An acidic protein surface poses a chemical problem: its carboxylates are comfortable in water, and a binder that covers them must repay the lost hydration. Our target, the DUF669 domain-containing protein from Dorea longicatena, presented such groups among nonpolar side chains, across helices and strands. All structures and binding outcomes here were computational estimates, and none was measured.

The target sequence: MLLQKLKAGIYTGKIKTYNTRRSNRTGLTYLNLTVTIKANGQKVDFQKSYCLDPGKNMDIIEIMEAVDGVDVDEEADFEKLYNHFFKVSIVYNKLGQPFIAELQVAEDFEVEEEDLF

The starting nanobody: QVKLEESGGGSVQAGGSLRLSCAASGHTSSYRYMGWFRQVPGKEREGVARINREYDITWYADSVRDRFTISQDNAKNTVYLQMNSLKLEDTAIYYCTLFNSSGRMTVKRAEVWGQGTQVTVSS

A model of the two together, with the target as the first chain:
Amino acid sequence: MLLQKLKAGIYTGKIKTYNTRRSNRTGLTYLNLTVTIKANGQKVDFQKSYCLDPGKNMDIIEIMEAVDGVDVDEEADFEKLYNHFFKVSIVYNKLGQPFIAELQVAEDFEVEEEDLF
Amino acid sequence: QVKLEESGGGSVQAGGSLRLSCAASGHTSSYRYMGWFRQVPGKEREGVARINREYDITWYADSVRDRFTISQDNAKNTVYLQMNSLKLEDTAIYYCTLFNSSGRMTVKRAEVWGQGTQVTVSS
Repeated sequence: MLLQKLKAGIYTGKIKTYNTRRSNRTGLTYLNLTVTIKANGQKVDFQKSYCLDPGKNMDIIEIMEAVDGVDVDEEADFEKLYNHFFKVSIVYNKLGQPFIAELQVAEDFEVEEEDLF
Repeated sequence: QVKLEESGGGSVQAGGSLRLSCAASGHTSSYRYMGWFRQVPGKEREGVARINREYDITWYADSVRDRFTISQDNAKNTVYLQMNSLKLEDTAIYYCTLFNSSGRMTVKRAEVWGQGTQVTVSS
């Protein structure tokens, strides 16, 4: 349990797990990420989803280019997400709930030793 | 149909400050980011700073971090770049951009470009 309210800001995170799932309602396919950040010495999990369908998938393409080092218009290997740290931008919605607004692959110099987990 | 108009460029002595402005007009609601690139003659354009238009999340190149501040006025569709503690190496043409990429700022991913405004820093 987080004893203090999580502040909006940028955190270091890792991908805990992922799945892919097609929405029966819309027919769109999503990559669903569970992202763990370290805040106040405690791990906190967030969900982040990316559409995988062409025309709607620019965000995940950009992530996989940074993770995989190549254009991912062929086949993405989502297992490679586990090999990286991420910069996780946390903001609050109108209901006062925290969520991930931006997720970016962190460079080695952007990860401080105290943020490792 | 989407236009970007930069202003605020000019000459300043090293250590001085300038404030660039960029006003967007036309149908801009589909672009998530505004930001700035710069170009030293003979070199490639490089990303300087950008701001998430919805959430105000900023990014800065390492070379300008803590000296430059990007901000916006959504009512005016305008982004600002406050440039403090200017150095000789900040001399460049500064270009305003609109784009949707949340990743690394690259020329490939910039979608709308302004005409550029010259910044010259002298000793």

Numbering is sequential along each chain and follows no antibody scheme. At the start, binder Y33, R50 and N52 converged on target E102, while binder Y55 and I57 lay against the strands. Binder R32 paired with target D59, and the CDR3 loop reached across to the helices.

## Variant 1: Two arginines

Predicted binding improved after R104->Y/R109->Y. These CDR3 arginines had formed salt bridges with target E107 and E65, respectively. Binder Y104 instead lay against target E62, I63, A66 and Q104 and hydrogen-bonded to the V105 backbone. Binder Y109 covered target M58 and E62 and hydrogen-bonded to E65, while neighboring loop bonds rearranged. Tyrosine's broad ring and polar tip probably suited this mixed surface. Both mutations were kept.

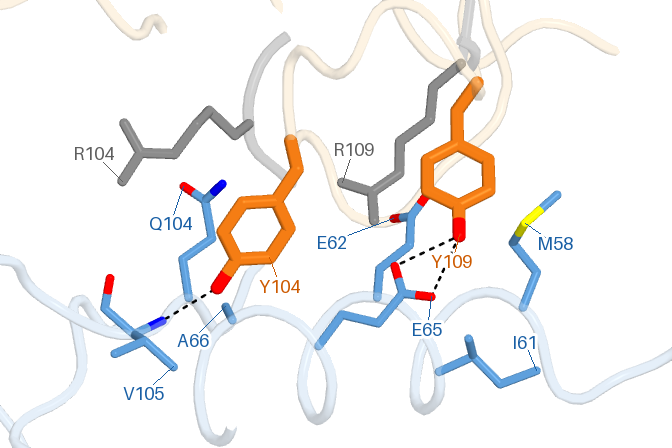
R104->Y/R109->Y near target M58, E62, E65 and V105, with old side chains gray, new ones orange and target residues blue. Each close-up shows one of several predicted models, with close polar atoms joined by dashes; a bond that most other predictions lack is treated as absent in the text.

## Variant 2: Positions 102 and 104

Relative to the best design so far, S102->R/Y104->T seemed to strongly disfavor complex formation in the model. Arginine lost the serine's contacts with target D59, despite its complementary charge, and threonine preserved none of the tyrosine's contacts. The pair was dropped.

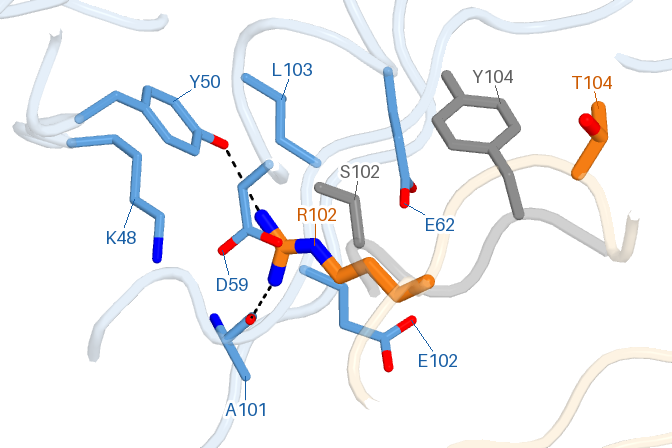
S102->R/Y104->T near target D59, E62 and L103.

## Variant 3: Neighboring serines

The predicted interface after S101->G/S102->T was plausibly more stable. Binder position 101 only grazed the target, before and after. Threonine gave up a hydrogen bond to the target D59 backbone but gained bonds to E62 and Q104, and touched target I63 in place of binder Y104. Its methyl group may have helped, as may glycine's flexibility. Both were carried forward.

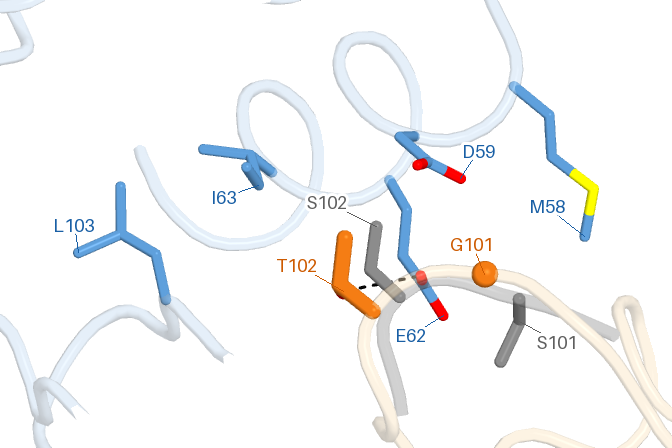
S101->G/S102->T beside target D59, E62 and I63.

## Variant 4: CDR1 and CDR3

Y33->E/N100->L/T102->I was predicted to disfavor binding heavily and was rejected. No reliable arrangement of the complex emerged, so the new contacts were unknown. One suspect was the negative charge replacing binder Y33, which had hydrogen-bonded to the acidic target E102.

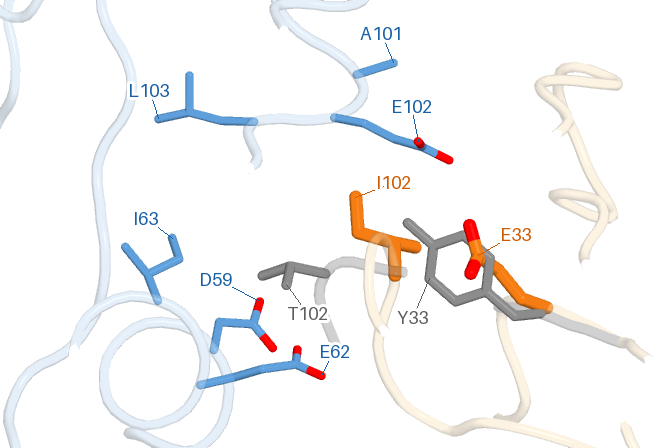
T102->I and Y33->E laid onto the earlier design's pose, near target D59, I63 and E102.

## Variant 5: A ring and a charge

Introduced into the best design so far, Y104->G/K108->E produced a loss in predicted binding. Glycine offered only a backbone hydrogen bond to target E62 in place of the ring's packing, and the charge reversal removed a salt bridge to target E65. Either could have mattered, and neither was kept.

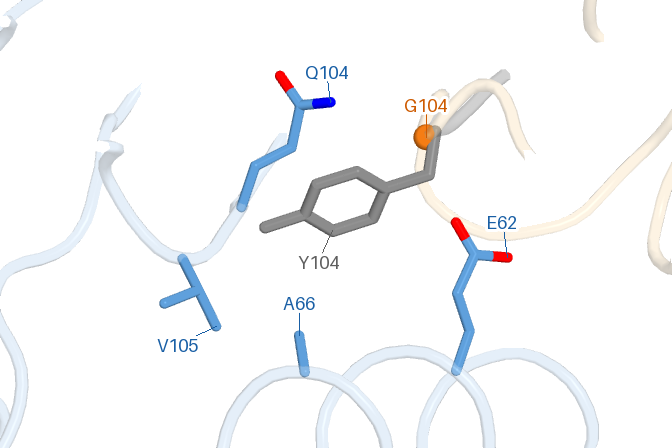
Y104->G beside target E62, A66, Q104 and V105.

## Variant 6: Two threonines

The R50->T/G103->T variant showed far poorer predicted binding and was discarded. It could not be placed with confidence. Threonine could not reproduce the arginine's salt bridge to target E102, and it may have crowded CDR3 where glycine had skimmed target E62 and Q104.

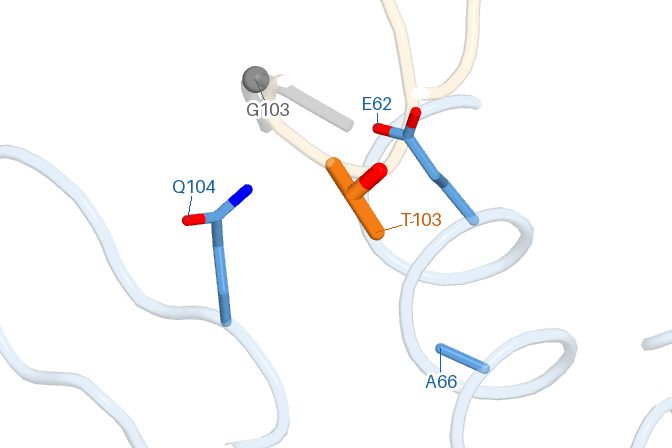
G103->T laid onto the earlier design's pose, near target E62, A66 and Q104.

## Variant 7: Charge in CDR3

Predicted binding deteriorated sharply after G101->K/E111->V, and the pair was set aside. Lysine added packing against target M58 and E62, while binder position 111 had no lasting contact in either form. The contacts did not explain this result.

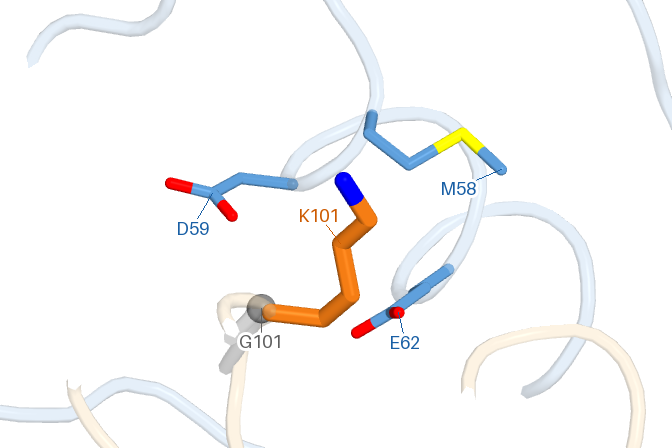
G101->K beside target M58, D59 and E62.

## Variant 8: Across three loops

In the model, Y33->N/R50->Y/Y104->L seemed to greatly disfavor complex formation, leaving no trustworthy pose. It replaced two partners of target E102 along with the ring spanning helix and strand, so both regions may have suffered. It was not retained.

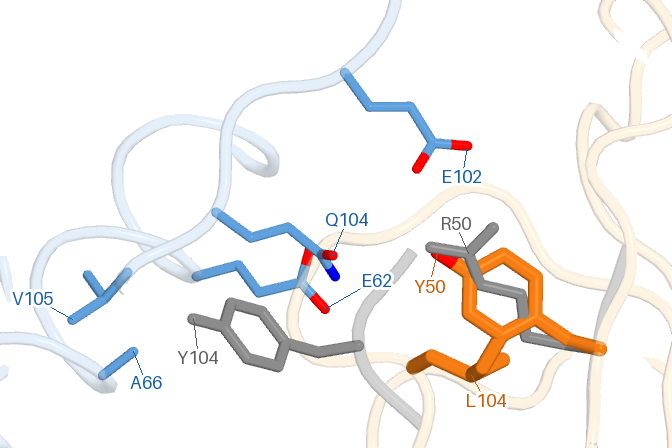
Y104->L and R50->Y laid onto the earlier design's pose, near target E62, E102 and Q104.

## Variant 9: Positions 52 and 104

The computed interface after N52->R/Y104->I was plausibly much less stable. Arginine bonded to the target A101 backbone instead of E102. Isoleucine still touched target E62 and Q104 but lost A66 and the bond to V105. Small packing gains elsewhere apparently did not compensate, and the variant was dropped.

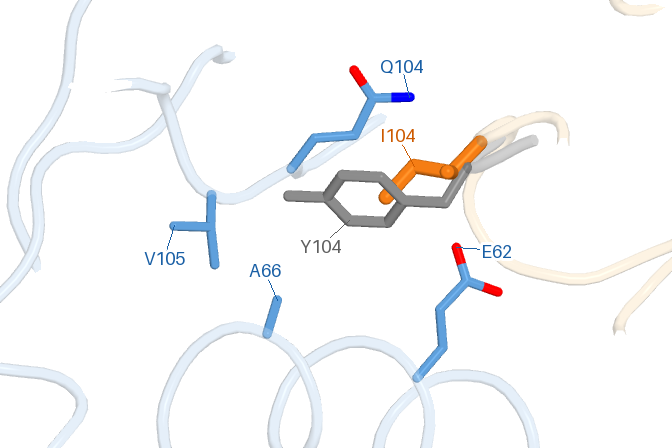
Y104->I beside target E62, A66, Q104 and V105.

## Variant 10: Side-chain sizes

Y55->W/T102->A/E111->D was predicted to favor binding. Tryptophan offered a larger ring to the same nonpolar patch, target V91, F99 and A101. Alanine lost threonine's side-chain bond to target E62 but kept its packing and backbone bonds, suggesting that the hydroxyl was dispensable. Binder D111 made no persistent contact, while binder Y104 regained target I63 and binder Y109 added packing against target E65. No single mutation could be credited, and all three entered the best design so far.

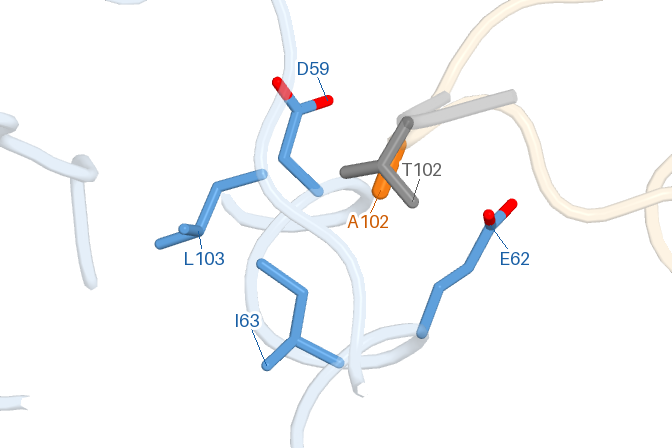
T102->A beside target D59, E62 and I63.

## Variant 11: Moving positive charge

Introducing Y33->R/R50->Y/N52->R produced a large loss in predicted binding, with no dependable pose, and was not pursued. All three original residues had bonded to target E102. Extra positive charge was apparently no substitute for their geometry.

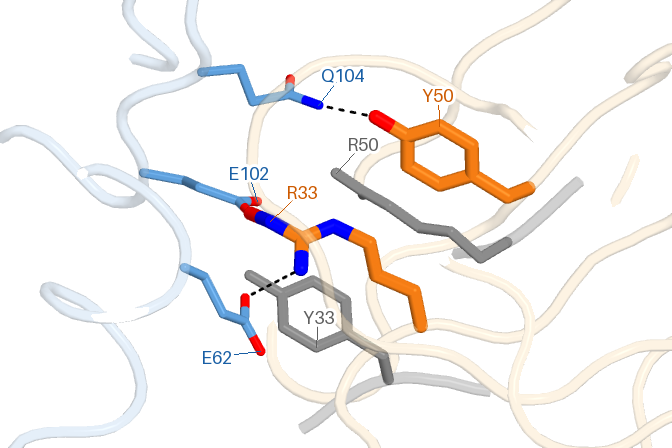
R50->Y and Y33->R with target E62, E102 and Q104.

## Variant 12: Positions 52 and 101

The N52->K/G101->N variant showed much poorer computed binding and was rejected. Its placement was uncertain. Lysine may have been too long to mimic asparagine's bond to target E102, and a side chain at binder position 101 may have disturbed the loop.

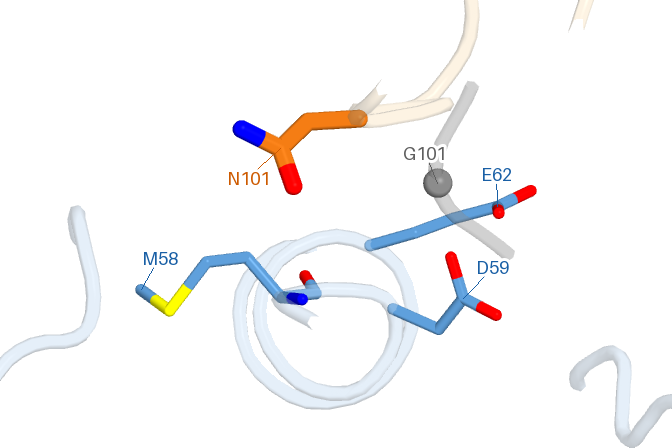
G101->N beside target M58, D59 and E62.

## Variant 13: Strand side and helix side

Modelled binding deteriorated severely after I57->W/K108->S, and no convincing complex emerged. Tryptophan may have been too bulky where isoleucine had rested on target S89 and E102, and serine lacked the charge that had paired with target E65. Neither was kept.

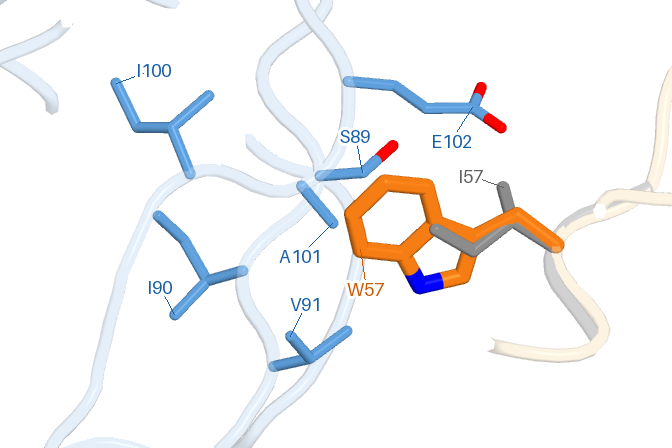
I57->W laid onto the earlier design's pose, near target S89, V91 and E102.

## Variant 14: The CDR3 tyrosines

Relative to the best design so far, Y104->A/Y109->S was predicted to strongly disfavor complex formation. Alanine reached only target E62, and serine lost hold of target M58, E62 and E65. Small side chains apparently could not cover the helical surface as the rings had, and the tyrosines stayed.

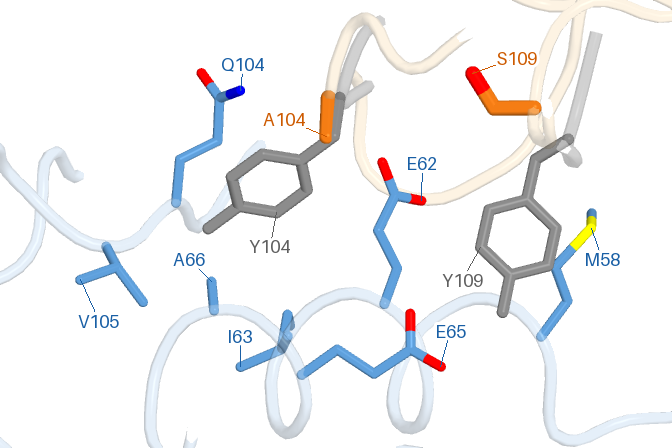
Y104->A/Y109->S near target M58, E62, E65 and A66.

## Variant 15: Within CDR2

The modelled interface after N52->G/I57->V was plausibly less stable. Valine kept isoleucine's partners, whereas glycine lost the bond to target E102, making it the likelier cause. Elsewhere, binder W55 gained target N93, and binder framework residue D62 lost target F109. The pair was discarded.

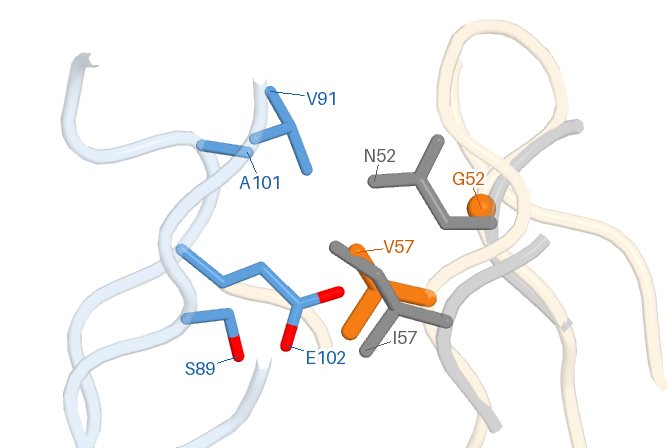
N52->G/I57->V near target S89, V91 and E102.

## Variant 16: Positions 33, 103 and 109

Y33->R/G103->Y/Y109->K was predicted to disfavor binding greatly and was dropped. Without a credible pose, the cause remained uncertain. The mutations removed rings that had engaged target E102 and E65, and added bulk where glycine's backbone had bonded to target Q104.

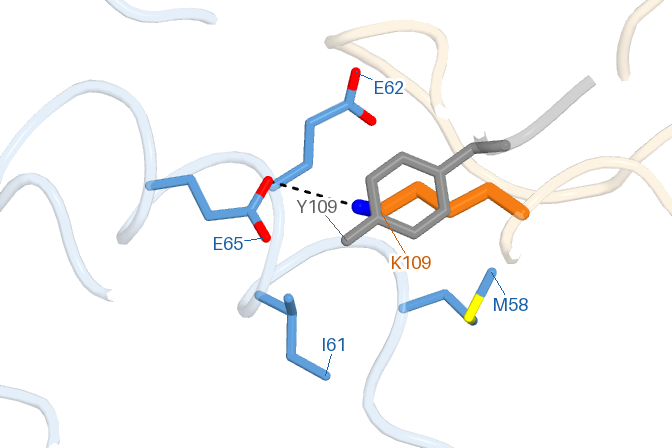
Y109->K beside target M58, I61, E62 and E65.

## What the predictions favored

The best design overall was variant 10, predicted to bind far better than the start. It carried Y55->W/S101->G/S102->A/R104->Y/R109->Y/E111->D.

Its sequence: QVKLEESGGGSVQAGGSLRLSCAASGHTSSYRYMGWFRQVPGKEREGVARINREWDITWYADSVRDRFTISQDNAKNTVYLQMNSLKLEDTAIYYCTLFNGAGYMTVKYADVWGQGTQVTVSS

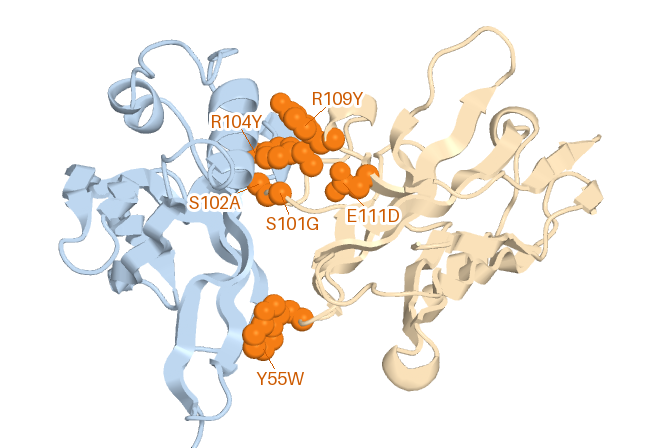
The final complex, with the target pale blue, the binder pale orange and side chains that differ from the start as orange spheres.

On the strands, the predictions favored surrounding target E102 with binder Y33, R50 and N52, which supplied two hydrogen bonds and a salt bridge. Nearby, they favored a large aromatic at binder position 55 and a medium aliphatic side chain at 57.

On the helices, they favored tyrosines at binder positions 104 and 109, combining packing with hydrogen bonding, and small residues at 101 to 103, which probably let the backbone approach. Binder R32 and K108 supplied salt bridges to target D59 and E65.

Because mutations always came in groups, these preferences remained inferences. The predictions argued against disturbing the partners of target E102, shrinking the CDR3 rings, crowding the small loop residues, or adding positive charge simply because the target was acidic.